Our target was a bacterial DUF1990 domain-containing protein. The site lay mostly along its helices and a neighboring strand, a surface mixing hydrophobic residues with many arginines.

Here is the target: MSRLEEFAPAYEFNEVHRIRIRAPRIRIYRSFKEVTAGEITLFRTLTWIRRFGRAGPEGILNAPSHEPLLDVATRTGFLLLAEDPEREIVVGTVVIAPRGVKKPSTPEQFKELVAPGVAKAVMNFQIDDAGDGAWLVSTETRVHATDASARRRFARYWTVIRPGSGFIRRMWLRAIKRRAVQLIAVT

And here is the starting minibinder, 64 residues long: MSFEELMEMLREYAAMFKQFLKEYEKEKDDDDDDDDEFTDEDIRRFPEGFPVLFEWIEEELENQ

Every structure and every change in binding was predicted by computation, and none was checked by measurement. Each variant was made by editing the template, meaning the best binder so far.

## Variant 1

We began with phenylalanine 38 to glutamine and glycine 49 to asparagine, on a design that could not be placed reliably on the target. Predicted binding was about the same, so neither edit was kept. Gln38 grazed target Arg162, and Asn49 rested against target Thr159.

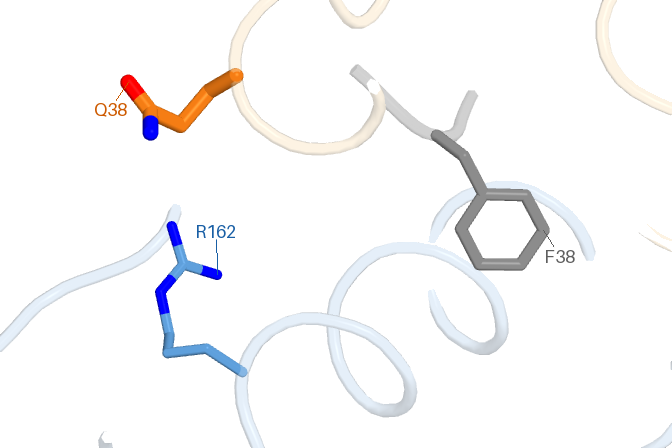
Phenylalanine 38 to glutamine near target Arg162, with the old binder laid onto the new pose (old side chain gray, new orange, target residues blue). Throughout, dashed lines are the polar contacts of just the one model drawn; only those that persist from model to model count as bonds in the text.

## Variant 2

Next came tryptophan 56 to methionine, in the second helix of the same unplaced design. It was computed to be neutral, and the pose remained uncertain.

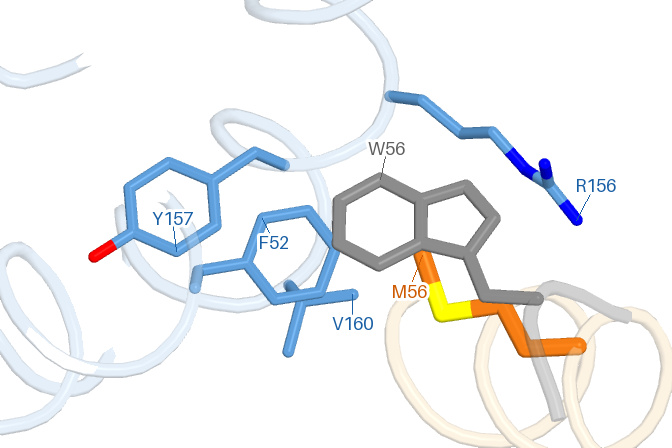
Tryptophan 56 to methionine, with target Phe52, Arg156, Tyr157 and Val160.

## Variant 3

Still without dependable starting contacts, this variant combined glutamate 23 to valine in the first helix with aspartate 36 to glutamate and glutamate 37 to proline in the loop. It was a far better predicted binder and became the template.

Val23 lay against target Leu42 and Phe167. Glu36 hydrogen-bonded to target His17 and the Arg18 backbone, while the binder's backbone at 36 and 37 bonded to target Arg174 and Arg170. A hydrophobic contact, a longer reach and a stiffer loop may each have helped.

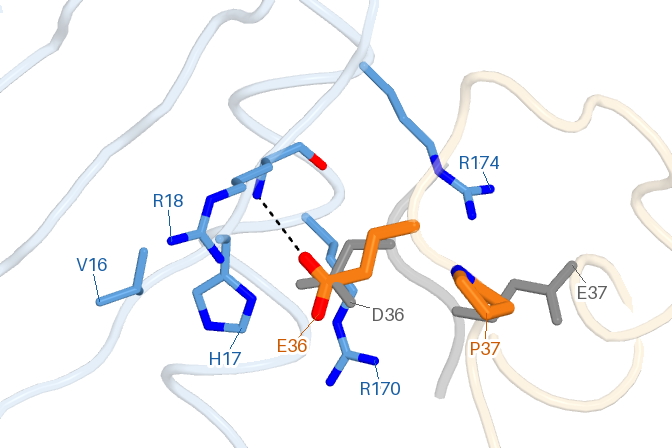
Aspartate 36 to glutamate and glutamate 37 to proline, with target His17, Arg18, Arg170 and Arg174.

## Variant 4

Tyrosine 13 to glutamate came with phenylalanine 46 to proline. The tyrosine had touched target Trp48 and Val160, the phenylalanine target Pro163. The pair was computed to be strongly unfavorable, and no reliable pose remained. Lost aromatic contacts, or proline disturbing the second helix, could explain that.

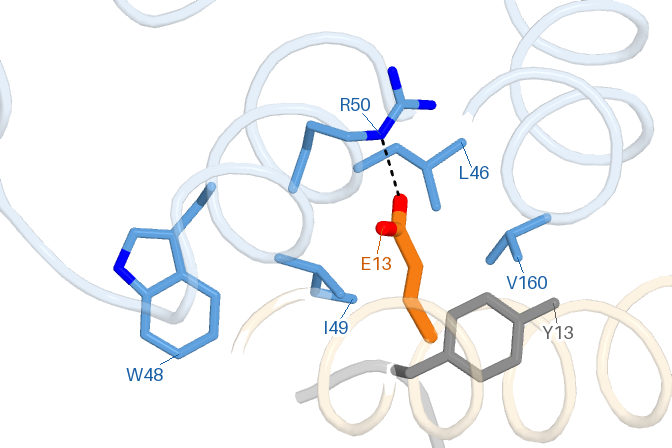
Tyrosine 13 to glutamate, with target Trp48, Arg50 and Val160.

## Variant 5

In the loop, aspartate 33 to proline accompanied phenylalanine 38 to leucine. Only the phenylalanine had steady contacts, with target Phe167, Arg170, Met171 and Arg174. This was a better predicted binder, and both edits were kept.

Leu38 retained target Phe167 and Arg170, while binder Met16 and Phe46 reached target Gly164. Perhaps the smaller side chain let the helices settle, or Pro33 steadied the loop.

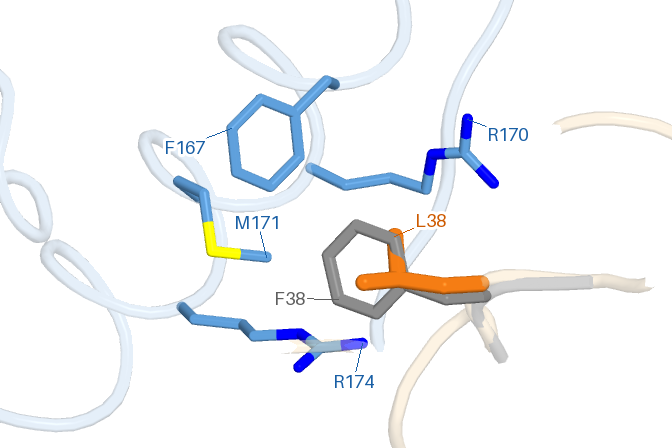
Phenylalanine 38 to leucine, with target Phe167, Arg170, Met171 and Arg174.

## Variant 6

Here we had aspartate 35 to asparagine and tryptophan 56 to methionine. The aspartate had formed salt bridges with target Arg174 and Lys177; the tryptophan had touched target Arg156, Tyr157 and Val160. Predicted binding hardly moved, and the template stayed. Asn35 hydrogen-bonded to target Lys177 and Met56 met target Phe52, possibly offsetting the losses.

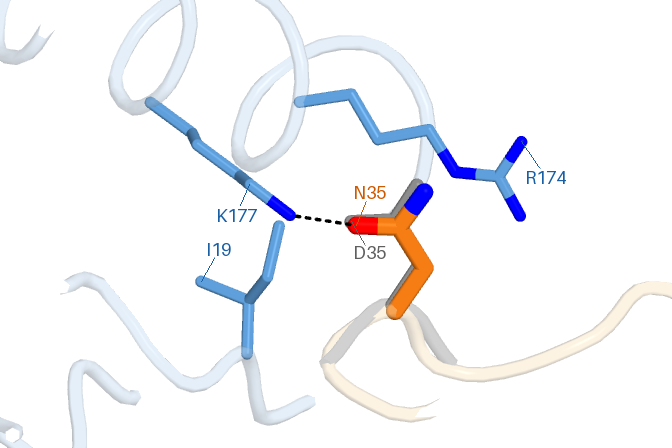
Aspartate 35 to asparagine, with target Ile19, Arg174 and Lys177.

## Variant 7

The first helix received methionine 16 to leucine, glutamine 19 to tyrosine and glutamate 27 to lysine. On the target, the methionine had touched Gly164, Phe167 and Ile168, the glutamine Leu42 and Phe167, and the glutamate Arg174. The result was a much poorer predicted binder.

Tyr19 kept its neighbors, but Leu16 and Lys27 lost theirs. Both the missing packing and the broken salt bridge probably mattered.

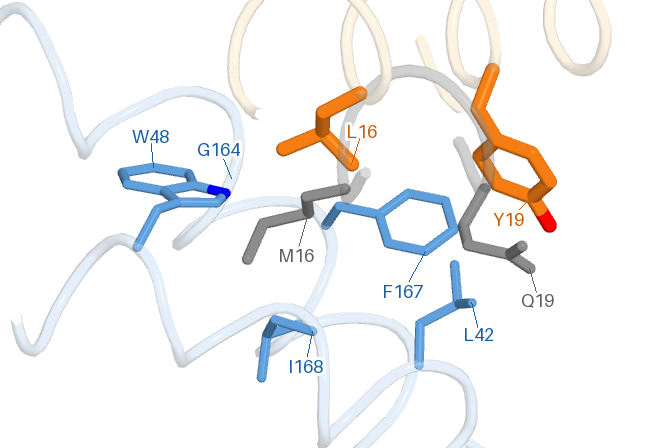
Methionine 16 to leucine and glutamine 19 to tyrosine, with target Leu42, Gly164, Phe167 and Ile168.

## Variant 8

Glutamate 36 to asparagine changed the residue contacting target His17, Arg18, Arg170 and Arg174. It was computed to be unfavorable. Asn36 only brushed target Arg170 and Arg174, and the binder shifted. The shorter, neutral side chain apparently could not hold the strand.

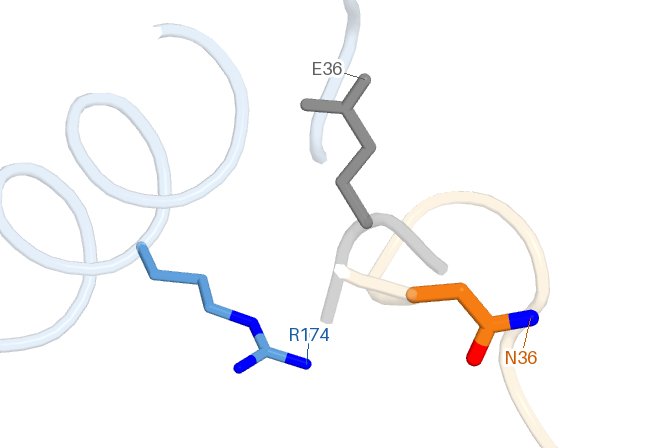
Glutamate 36 to asparagine near target Arg174, with the old binder laid onto the new pose.

## Variant 9

Glutamate 12 to tyrosine joined methionine 16 to glutamate and glutamate 36 to phenylalanine. Glu12 had no steady partner, while Met16 sat by target Phe167 and Glu36 held the target's strand. Together they were computed to be highly unfavorable, leaving no dependable pose. Charge on a hydrophobic patch and lost hydrogen bonds were plausible causes.

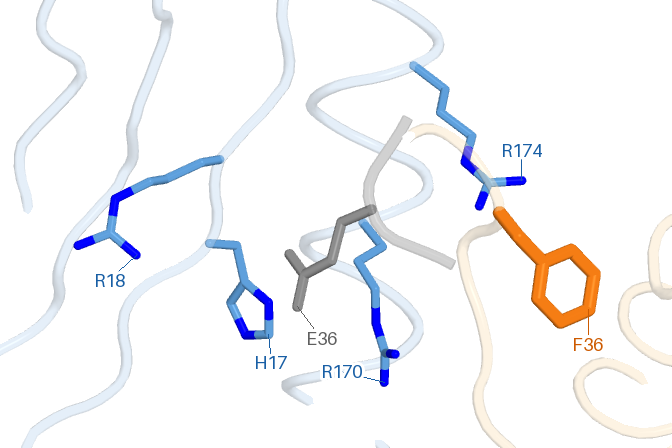
Glutamate 36 to phenylalanine, laid onto the earlier pose, with target His17, Arg18, Arg170 and Arg174.

## Variant 10

Tyrosine 13 to histidine was paired with tryptophan 56 to methionine. Both old rings had touched target Val160, the tryptophan also Arg156 and Tyr157. The pair was computed to be favorable and was carried forward.

His13 hydrogen-bonded to the target's Val160 backbone, while Met56 just skimmed target Arg156. The new bond may have helped, but the histidine was never tested alone.

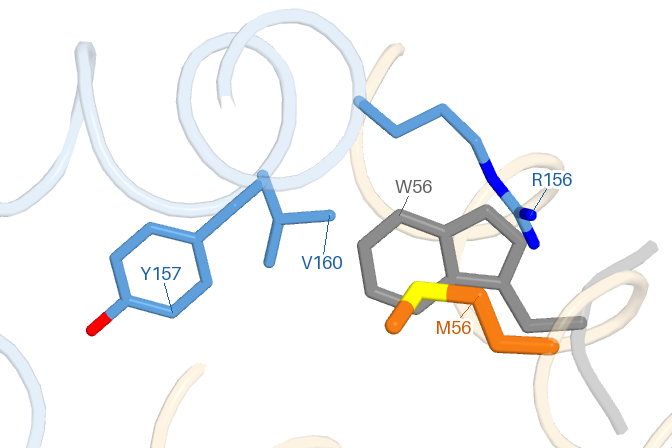
Tryptophan 56 to methionine, with target Arg156, Tyr157 and Val160.

## Variant 11

Proline 51 to alanine altered a second-helix residue with no lasting target contact. This gave a better predicted binder, our new template. Ala51 also stayed clear of the target, but binder Glu8 gained a salt bridge to target Arg50. Alanine suits helices, so the benefit may have come through the fold.

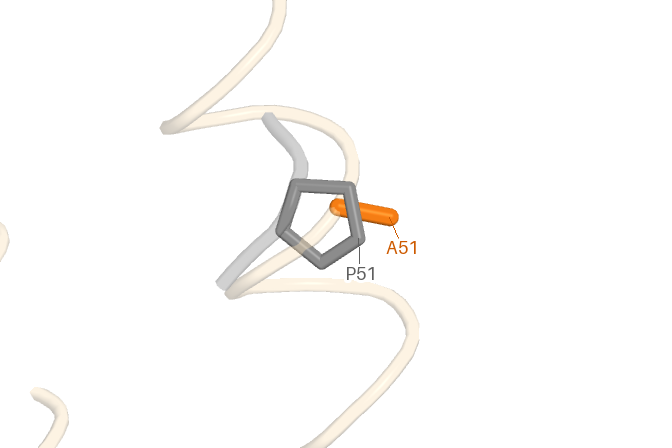
Proline 51 to alanine, with no target residue close enough to draw.

## Variant 12

Methionine 16 to leucine returned, now with phenylalanine 54 to aspartate. The methionine had contacted target Gly164, Phe167 and Ile168; the phenylalanine had no steady target partner. This was a far poorer predicted binder, with no trustworthy pose. The edits may have disturbed interface and fold respectively.

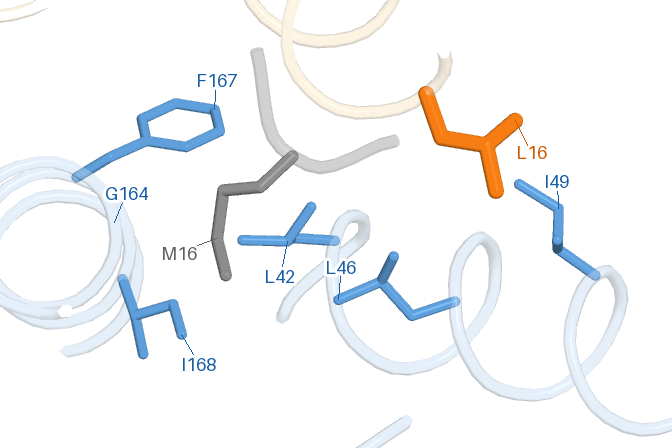
Methionine 16 to leucine, laid onto the earlier pose, with target Gly164, Phe167 and Ile168.

## Variant 13

Lysine 22 to alanine, phenylalanine 54 to aspartate and asparagine 63 to arginine all changed residues without steady target contacts. The combination was computed to be very unfavorable.

The replacements made none either, yet binder Glu8, His13 and Asp34 lost polar interactions. Possibly Phe54 had supported the binder's core, though the contacts could not establish that.

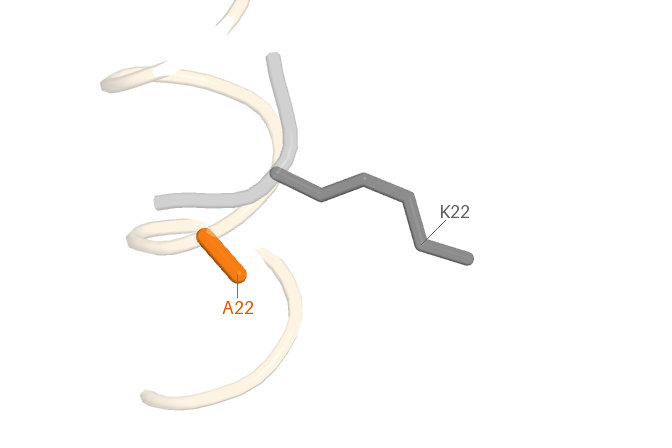
Lysine 22 to alanine, with the old binder laid onto the new pose and no target residue nearby.

## Variant 14

Glutamate 12 to aspartate came with glutamate 60 to alanine. By now Glu12 paired with target Arg50, while Glu60 had no regular partner. Predicted binding was essentially unchanged, and the template stood. Asp12 preserved the salt bridge and added target Arg51 and Thr47, without evident benefit.

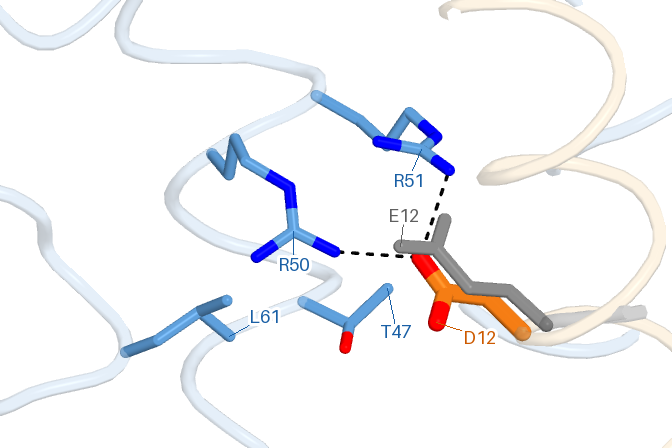
Glutamate 12 to aspartate, with target Thr47, Arg50, Arg51 and Leu61.

## Variant 15

Then methionine 16 to leucine was tried alone, at the contact with target Gly164, Phe167 and Ile168. It was computed to be strongly unfavorable.

Leu16 merely grazed target Gly164, and binder Glu8 and Glu12 lost their bridges to target Arg50. Flexible methionine probably reached where branched leucine could not, which might also account for variants 7 and 12.

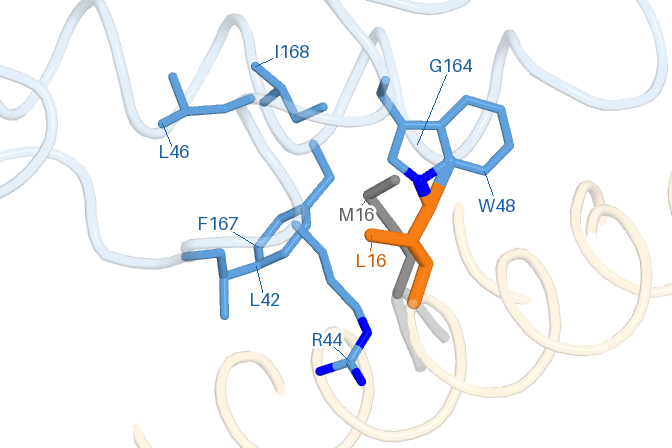
Methionine 16 to leucine, with target Leu42, Gly164, Phe167 and Ile168.

## Variant 16

Aspartate 35 to asparagine reappeared with glutamate 58 to alanine. Only the aspartate had steady target partners, Arg174 and Lys177. The outcome was a much poorer predicted binder.

Asn35 traded its salt bridges for a hydrogen bond to target Lys177, and the pose moved. Since variant 6 tolerated this edit, Ala58 or the changed template may have contributed.

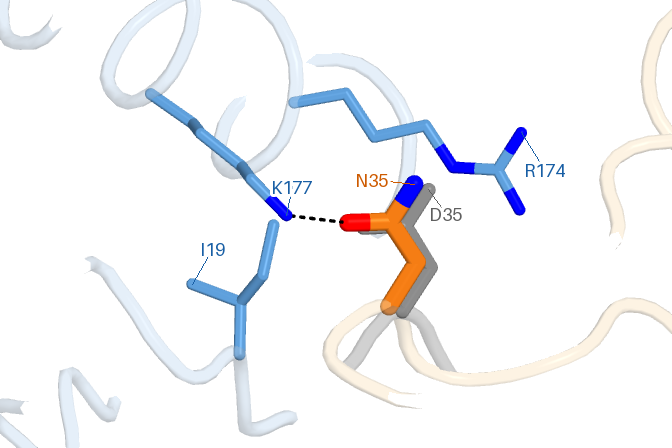
Aspartate 35 to asparagine, with target Ile19, Arg174 and Lys177.

## Variant 17

This variant carried aspartate 35 to proline, glutamate 36 to lysine and aspartate 42 to asparagine. Asp35 had paired with target Arg174 and Lys177, Glu36 with the target's strand, and Asp42 with target Arg170. The set was computed to be highly unfavorable.

The binder shifted. Pro35's backbone and Asn42 made hydrogen bonds, but Lys36 scarcely reached target Arg174. Removing acids beside so basic a surface was the likely problem.

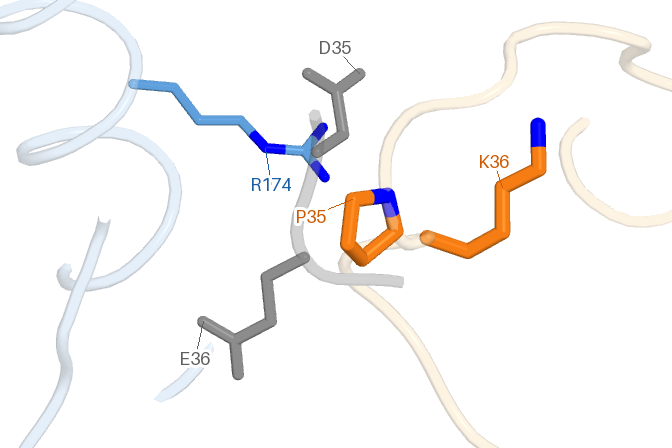
Glutamate 36 to lysine and aspartate 35 to proline near target Arg174, with the old binder laid onto the new pose.

## What the predictions favored

The best design was variant 11, a far better predicted binder than the start, with a confidently modelled interface. It combined the edits of variants 3, 5, 10 and 11.

Its sequence was: MSFEELMEMLREHAAMFKQFLKVYEKEKDDDDPDDEPLTDEDIRRFPEGFAVLFEMIEEELENQ

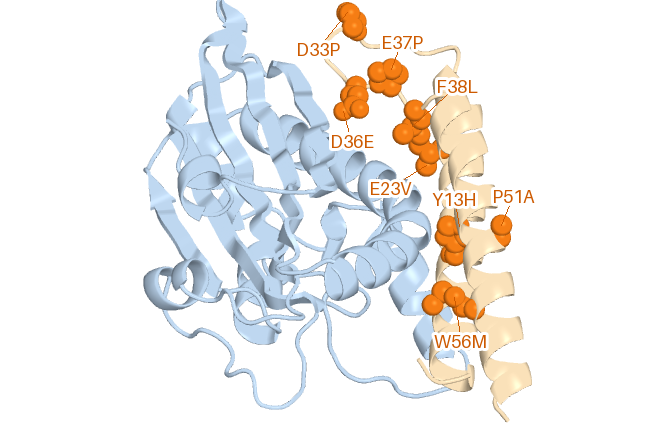
The final complex, with the target pale blue, the binder pale orange and side chains changed from the start as orange spheres.

So what did this target want? The predictions favored a hydrophobic center, with binder Met16, Phe20, Val23 and Leu38 around target Phe167, and binder Phe46 on target Pro163 and Gly164. Binder Met9, Val52 and Leu53 covered target Val160, whose backbone bonded to binder His13.

Around that center they favored acids. Binder Glu8 and Glu12 faced target Arg50; binder Glu27, Asp32, Asp35 and Asp42 met the target's Arg170, Arg174 and Lys177 cluster; and binder Glu55 and Glu59 faced target Arg156.

The clearest lessons came from single edits to the binder: methionine over leucine at 16, glutamate over asparagine at 36, and alanine over proline at 51. Less certainly, since those edits came in groups, the predictions argued against placing lysine opposite the arginines, proline at 46, or charge at 13, 16 or 54.